# Side-chain edits to a minibinder against a bacterial ricin-type lectin domain

An arginine on a loop of the target stood out at this site, lying near several charged side chains of the starting binder. The target was a bacterial ricin-type beta-trefoil lectin domain protein, and the binder was a helical miniprotein of 64 residues. All structures and outcomes here were predicted by computation, and none was measured in an assay.

Target sequence: MKKLTFLTSMFFLLIFQASQASAEKVEITLVDQLNGILNGYCFDVAGGNRDIDISKGLQTHTCYSYRGELGEDQVFETTRFADHVLYMPNYDVCATLTGLEAGAKLGLATCNNSELQSISFSDSGKVSPVSAPDLCLTAGEETRFGRGGTSQHQIKTLTLEACSDDKSAYQTWRTRTYDDDPV

Starting binder sequence: MIEFSPNMSLEELEEDLEELAKLPDEERDKILAELLEIVAENISKFSKEMRRAISRFMKLNKDD

Predicted structure:
């Protein structure tokens, strides 16, 4: 007759430690690829590879989706998004609006907790000044190519414009890590 | 001559990109446009690592 054996209960519950949200390095990319090559469009520090120029500010540009030192001009850190700060760790700067009106550009400056650096990244994917929530960071419709048109690097403007459903494809952003969506 | 194929290996791609980097800007841009067209038409045949190699090459040649 078979006895019921007392099995030593091995605890197989994988305790998912809620890993503390570590600082994630992300690109900020358009949800819609539009006419973007490779990995679509990203927030990008303007300038040539050897002469990245913080003073030129941010633009919409072909994503590199490349980890490491070469991708630094498209990398933000997520830990400060809840504080409405779009921080670029590799340059130690914050995204900084040139104004709070339509047509304003997105610059870069030393982080200073100013109104011009207070930028909300909403769950809907809109990126707006906290003090002007009806304005959205918007990729321009026109595409420029480098070197007078022969380069394959795609460049669009990045400006504040009125938030509008008609412009949703140009105003809807998400974060992307290297491992999430390499396309 | 640099040739791209939708069935090329990562090693072949990296060798071609190294050779492409040595060309004058106008010639390099034209050949890169051909590569990107092949990639767009055959995206499922280009591994994550191959797309990264192309992206790294483009970053090294960022002009604005």
């Amino acid at each position: 007759m078979k006895k019921l054996t007392f099995l030593t209960s091995m605890f197989f519950l994988l305790i998912f430690q809620a890993s503390q949200a570590s600082a994630e390095k992300v690109e900020i990319t358009l949800v819609d690829q539009l006419n973007g090559i490779l990995n679509g469009y990203c927030f990008d520090v303007a300038g040539g590879n050897r002469d990245i120029d913080i003073s030129k500010g941010l633009q919409t540009h072909t994503c590199y989706s490349y980890r490491g030192e070469l991708g630094e001009d498209q990398v933000f850190e997520t830990t400060r998004f809840a504080d409405h700060v779009l921080y670029m760790p590799n340059y130690d700067v914050c995204a900084t609006l040139t104004g709070l009106e339509a047509g304003a550009k997105l610059g870069l400056a030393t982080c200073n907790n100013s109104e011009l650096q207070s930028i909300s990244f909403s769950d809907s994917g809109k990126v707006s000044p906290v003090s002007a929530p009806d304005l959205c960071l918007t990729a321009g419709e026109e595409t420029r190519f480098g070197r007078g048109g022969t380069s394959q690097h795609q460049i669009k403007t990045l400006t504040l414009e009125a938030c509008s459903d008609d412009k949703s494809a140009y105003q809807t952003w998400r974060t992307r890590t290297y491992d999430d969506d390499p396309v | 001559m640099i040739e791209f194929s939708p069935n090329m290996s990562l090693e072949e791609l990296e060798e071609d990109l190294e050779e492409l980097a040595k060309l004058p800007d106008e010639e390099r841009d034209k050949i890169l446009a051909e590569l990107l067209e092949i990639v767009a038409e055959n995206i499922s045949k280009f591994s994550k690592e191959m797309r990264r190699a192309i992206s790294r090459f483009m970053k090294l040649n960022k002009d604005d």

That arginine, target R147, formed salt bridges with binder D29 in helix 2 and D63 in the C-terminal tail. Binder helix 3 lay across target L38, Y64 and H153. Each trial modified the current lead, initially the starting design, and was compared with it.

## Trial 1: L to N at position 32, M to D at position 58

Binder L32 in helix 2 rested on target Q152, while M58 in helix 3 lay against target I37, Q152 and H153. Predicted affinity was far lower, and the variant could not be placed reliably. Putting polar groups where nonpolar side chains had packed may have been costly.

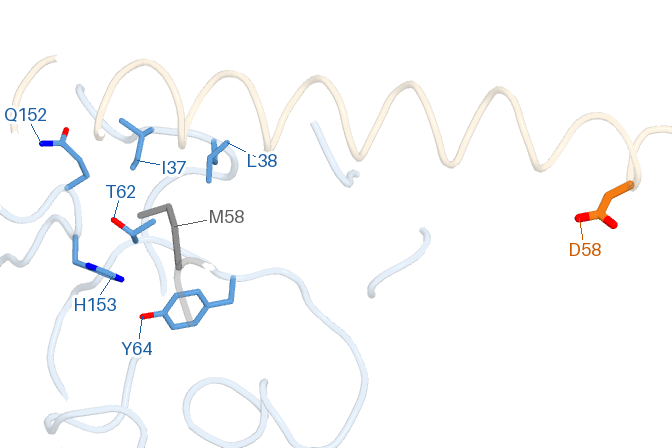
M to D at position 58, overlaid on the earlier pose near target I37, Q152 and H153, with the old side chain gray, the new one orange and target residues blue. The close-ups each come from a single predicted structure, whose polar contacts are dashed; a bond that most other predictions lack is treated as absent in the text.

## Trial 2: R to A at position 28, E to I at position 49

Binder R28 in helix 2 sat near the similarly charged target R147; E49 in helix 3 had no stable partner. The pair gave much lower predicted affinity and no dependable binding mode. The contacts did not explain this, since removing a repulsion would ordinarily help.

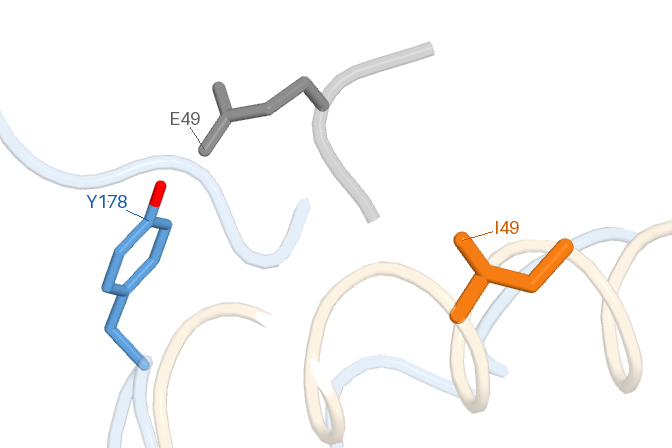
E to I at position 49, overlaid on the earlier pose near target Y178.

## Trial 3: L to I at position 36, R to E at position 51

Binder L36 in helix 2 touched target L38 and Q152, whereas R51 in helix 3 made no lasting contact. Predicted affinity fell sharply, leaving the placement uncertain. Isoleucine branches close to the backbone and may have fitted poorly, although the charge reversal could also have mattered.

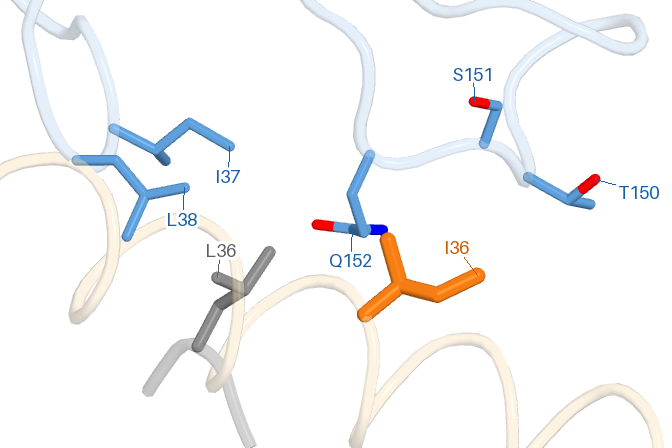
L to I at position 36, overlaid on the earlier pose near target I37, L38 and Q152.

## Trial 4: D to I at position 25, R to F at position 52, R to Q at position 56, M to Q at position 58

Binder D25 in helix 2 lay against target R147. In helix 3, R52 hydrogen-bonded to target Y178, R56 touched target Y66, and M58 covered target I37, Q152 and H153. The variant had far lower predicted affinity and no trustworthy pose. A polar residue at position 58 was again a possible cause among several.

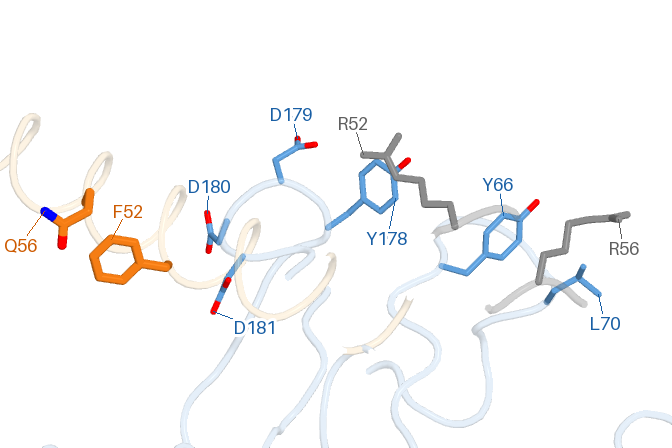
R to F at position 52 and R to Q at position 56, overlaid on the earlier pose near target Y66 and Y178.

## Trial 5: D to N at position 29, E to D at position 49, R to K at position 51, R to L at position 52

Binder D29 paired with target R147 and hydrogen-bonded to target T150, and R52 bonded to target Y178. Binder E49 and R51 had no regular partners. Predicted affinity was much lower, with no reliable complex. Asparagine cannot form a salt bridge, which may have weakened the hold on target R147.

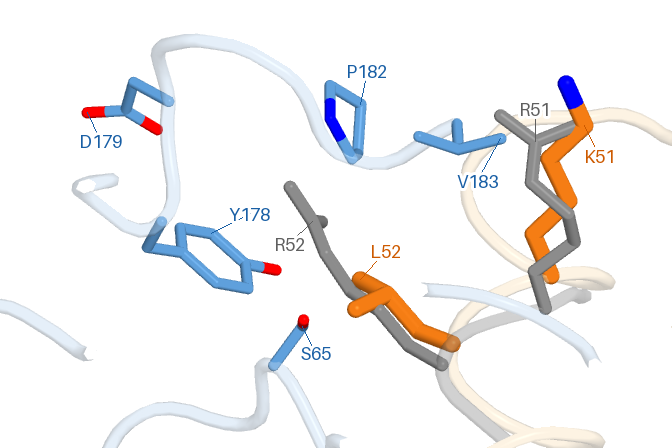
R to L at position 52 and R to K at position 51, overlaid on the earlier pose near target Y178 and D179.

## Trial 6: L to Y at position 32, R to E at position 56, D to H at position 63

Binder L32 touched target Q152, R56 touched target Y66, and D63 engaged target R147 and S151. A large drop in predicted affinity followed, and the binder's position was unresolved. Added bulk at position 32 or loss of the tail's salt bridge could have contributed.

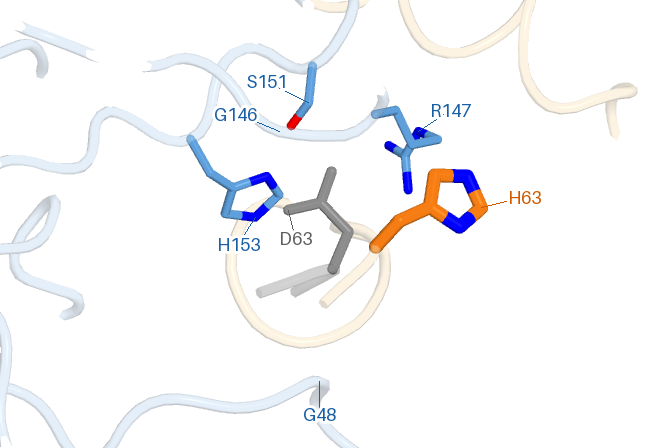
D to H at position 63, overlaid on the earlier pose near target R147 and S151.

## Trial 7: L to I at position 36, R to S at position 51, K to H at position 59

Binder L36 met target L38 and Q152, and R51 had no consistent partner. Binder K59 in helix 3 lay along target Y64 and L70 and bonded to target N49 and D73. Predicted affinity was far lower, without a credible pose. The isoleucine shared with trial 3 came under suspicion but was not tested alone.

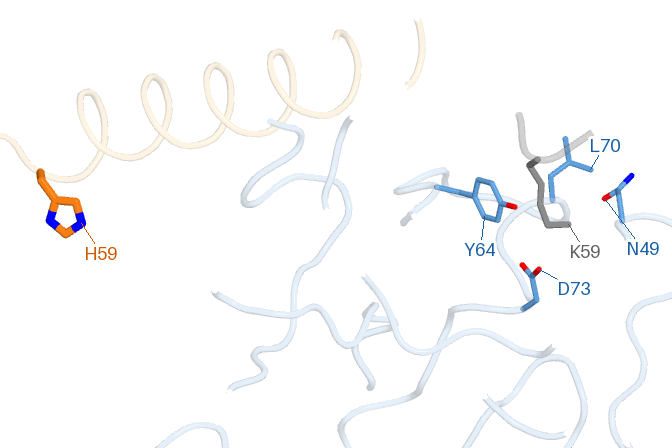
K to H at position 59, overlaid on the earlier pose near target N49, Y64 and D73.

## Trial 8: I to L at position 43, S to L at position 55

Binder I43, in the loop before helix 3, made no stable contact. Binder S55, within that helix, touched target Y64 and hydrogen-bonded to its backbone. Predicted affinity was higher, and this variant became the current lead.

Binder L55 lay against target L38, N39 and Y64, while L43 reached target V183. Binder R51 also settled onto target L38. Leucine probably filled a largely nonpolar patch better than serine had, though the two edits were not separated.

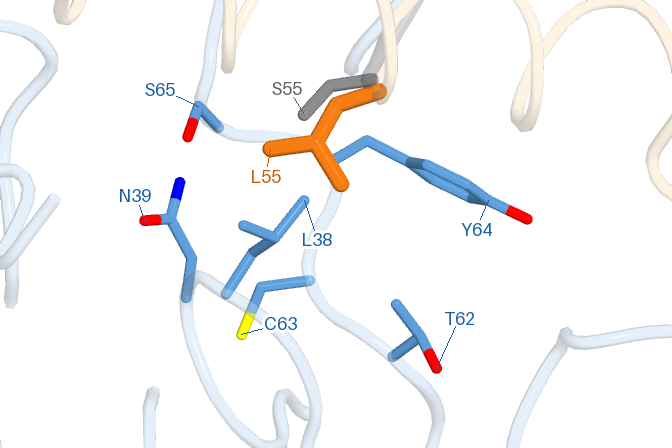
S to L at position 55, among target L38, N39 and Y64.

## Trial 9: A to V at position 33, K to R at position 48, L to I at position 60, K to E at position 62

Binder A33 in helix 2 touched target Q152. Binder K48 in helix 3 grazed target D179, D181 and V183, and L60 in the tail grazed target N49 and L70. Binder K62 formed salt bridges with target D44 and D73. These edits left predicted affinity much lower and the pose undetermined. Glutamate at position 62 would probably have been repelled by those aspartates.

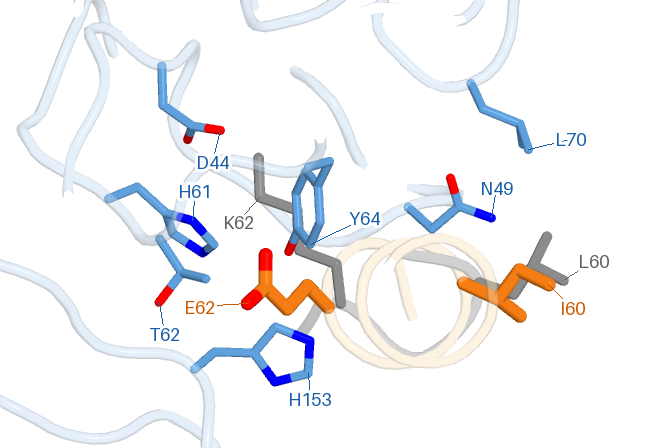
K to E at position 62 and L to I at position 60, overlaid on the earlier pose near target D44, N49 and L70.

## Trial 10: R to S at position 52, K to A at position 59

Binder R52 bonded to target Y178 and D181, while K59 bonded to target N49 and D73. Predicted affinity was far lower. Binder S52 hydrogen-bonded to target R67, and A59 touched target Y64 and R67. The tail lost contacts with target N49, Q59 and H61, suggesting that it had loosened in this combination.

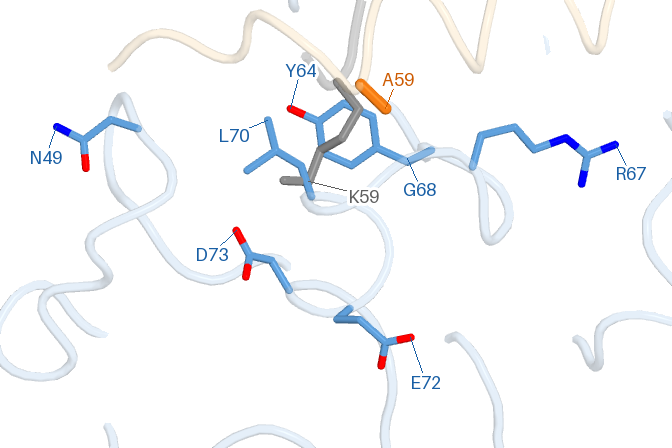
K to A at position 59, near target Y64, R67 and D73.

## Trial 11: A to K at position 33, N to S at position 61

Binder A33 sat against target Q152, and N61 in the tail only brushed target R147 and H153. The result was a much lower predicted affinity. Both replacements kept those contacts, but binder L36 left target I37 and R51 left target L38. Like valine earlier, lysine may have been too large for position 33.

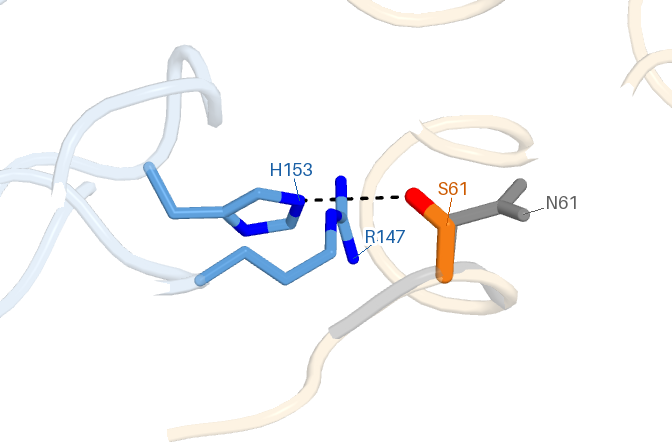
N to S at position 61, near target R147 and H153.

## Trial 12: N to E at position 61, K to Y at position 62, D to L at position 63, D to T at position 64

Binder N61 lightly touched target R147 and H153. Binder K62 formed salt bridges with target D44 and D73, D63 with target R147, and D64 with target R144. Predicted affinity was lower.

The binder shifted: Y62 lay on target S151 and H153, L63 and T64 moved to target R50, and E61 had no stable partner. Binder D29 also lost target R147 and T150. The tail's complementary charges had probably helped to position the binder.

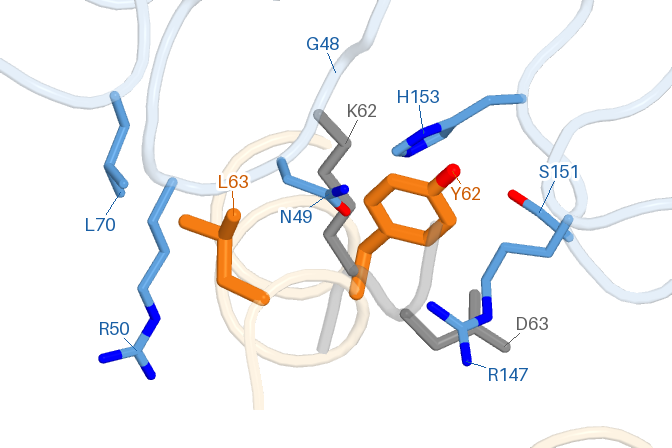
K to Y at position 62 and D to L at position 63 near target R50, S151 and H153, with the old binder overlaid on the new pose.

## Trial 13: E to K at position 3, D to I at position 25, L to P at position 43, R to S at position 52

Binder E3, near the N-terminus, had no target partner. Binder D25 touched target R147, L43 touched target V183, and R52 bonded to target Y178 and D181. The variant showed higher predicted affinity and replaced the current lead.

Binder I25 still lay on target R147, S52 skimmed target Y66, and K3 and P43 made no lasting contact. The backbone of binder N61 gained a hydrogen bond to target R147, and binder R28 no longer sat near that charge. A better setting for the target arginine may have helped, but no single edit could be credited.

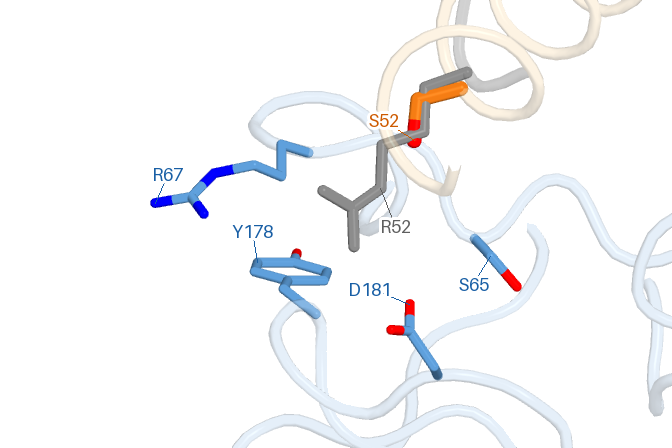
R to S at position 52, near target S65, Y178 and D181.

## Trial 14: R to Q at position 28, R to Y at position 56, K to A at position 59

Binder R28 now lacked a stable contact, R56 touched target Y66, and K59 engaged target N49, Y64 and D73. Predicted affinity came out lower. Binder Y56 lay on target R67 and G68, A59 touched target Y64 and L70, and Q28 had no partner. Binder K62 lost hydrogen bonds to target V45, G47 and N49, a loss that the new packing may not have offset.

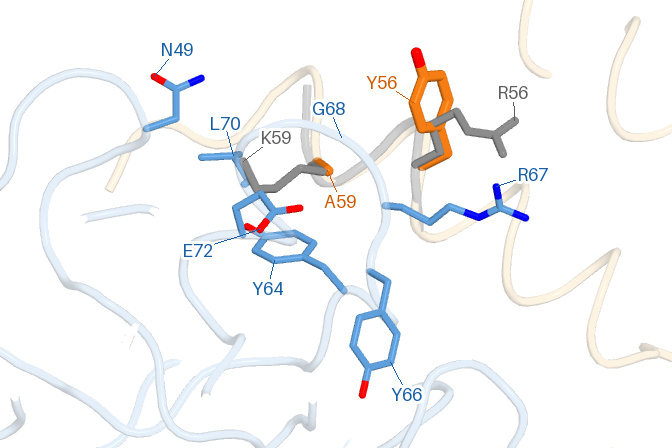
K to A at position 59 and R to Y at position 56, near target Y64, R67 and L70.

## Trial 15: L to I at position 32, R to Y at position 56

Binder L32 rested against target Q152 and R56 against target Y66. Predicted affinity was far lower. Binder I32 kept its contact, while Y56 found no stable partner. These changes hardly explained so large a loss, although isoleucine may have disturbed helix 2.

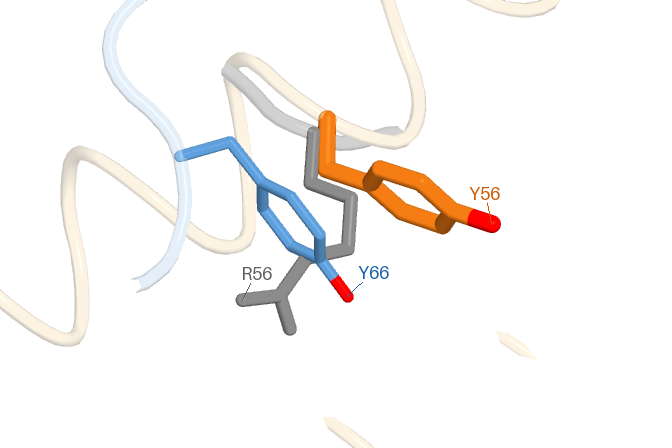
R to Y at position 56, near target Y66.

## Trial 16: S to E at position 44, R to Y at position 56, K to A at position 59

Binder S44, in the loop before helix 3, had no regular partner. Binder R56 touched target Y66, and K59 engaged target N49, Y64 and D73. Higher predicted affinity made this variant the current lead.

Binder Y56 spread over target R67, G68 and L70, A59 met target Y64 and H153, and E14 in helix 1 gained a salt bridge with target R67. Binder L32 left target Q152, and M58 left target I37. Alanine may have made room for the tyrosine, but the same pair had lowered predicted affinity in trial 14. The difference lay in keeping binder R28 and adding E44, and the contacts did not explain it: E44 had no partner, and R28 again neighbored target R147.

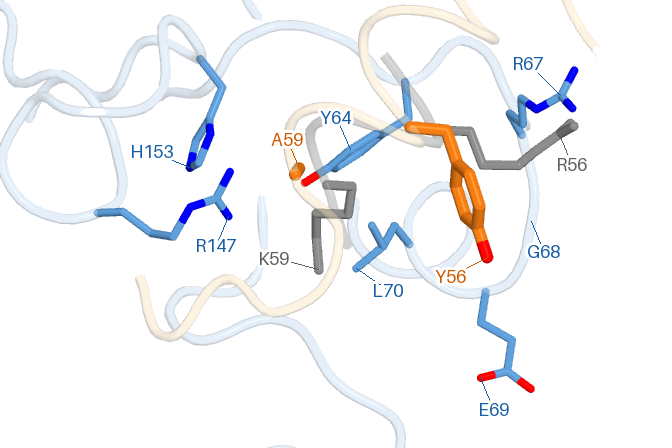
K to A at position 59 and R to Y at position 56 near target Y64, R67 and L70, with the old binder overlaid on the new pose.

## Trial 17: I to E at position 25, L to F at position 36

Binder I25 lay on target R147, and L36 fitted against target I37, L38 and Q152. Predicted affinity was much lower, and no dependable pose emerged. Glutamate might have paired with the arginine, but any such benefit was evidently outweighed, perhaps by crowding from phenylalanine.

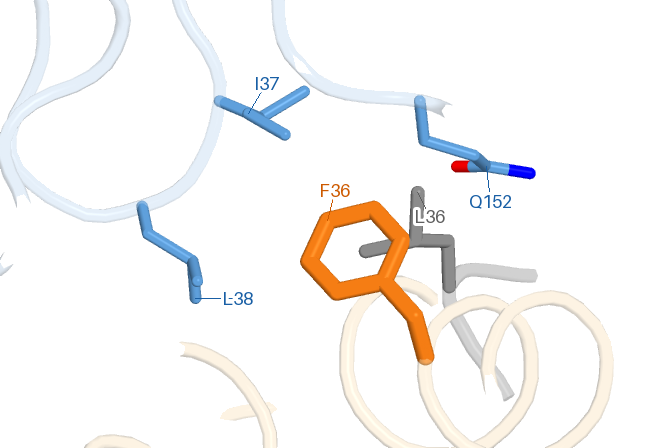
L to F at position 36, near target I37, L38 and Q152.

## Trial 18: L to Y at position 36, L to I at position 55, A to Y at position 59

Binder L36 touched target I37, L38 and Q152. Binder L55 contacted target L38, T62, C63, Y64 and H153, with A59 also against the last two. The edits gave far lower predicted affinity.

In a shifted pose, binder Y36 reached target F145 and Q154, I55 lost target T62, C63 and H153, and Y59 hydrogen-bonded to target T62. The salt bridge from binder E14 to target R67 disappeared. Larger or differently branched side chains probably displaced the helices, despite making new contacts.

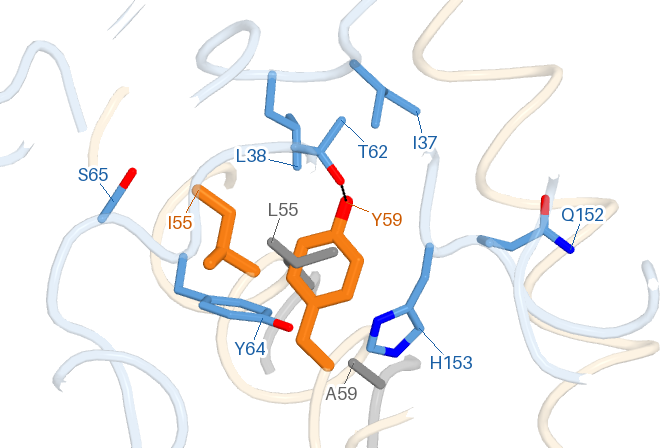
L to I at position 55 and A to Y at position 59, near target T62, Y64 and H153.

## What the predictions favor at this site

The best design came from trial 16 and also carried the edits of trials 8 and 13, with proline superseding leucine at position 43. Its predicted affinity was far higher than that of the starting design, and its interface was modelled with confidence.

Final binder sequence: MIKFSPNMSLEELEEDLEELAKLPIEERDKILAELLEIVAENPEKFSKEMRSAILYFMALNKDD

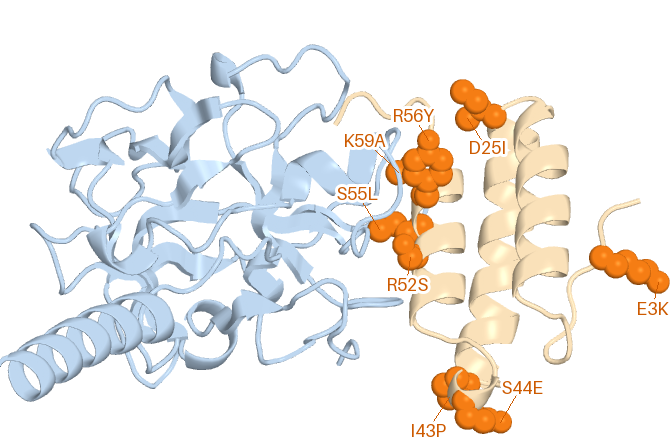
The final complex, with the target pale blue, the binder pale orange and side chains that differ from the start shown as orange spheres.

The predictions favored a nonpolar core of binder L36, I54, L55 and M58 over target I37, L38, Y64, Q152 and H153, with a small residue at binder position 33. Tyrosine at position 56 and alanine at position 59 suited the surface around target Y64, R67 and L70, but only in the design that also had R28 and E44.

Around that core, the preferred design matched charges: binder D29 with target R147, E14 with target R67, and K62 with target D44. Binder D64 held the tail through hydrogen bonds to target G47, Q59, R147 and H153.

The changes to avoid, on these predictions, were polar residues at binder position 58, larger ones at 33, branched isoleucine or aromatic rings at 32 and 36, and removal of the charges at 29 or in the tail. Because every trial combined edits, these preferences remain inferences about individual positions.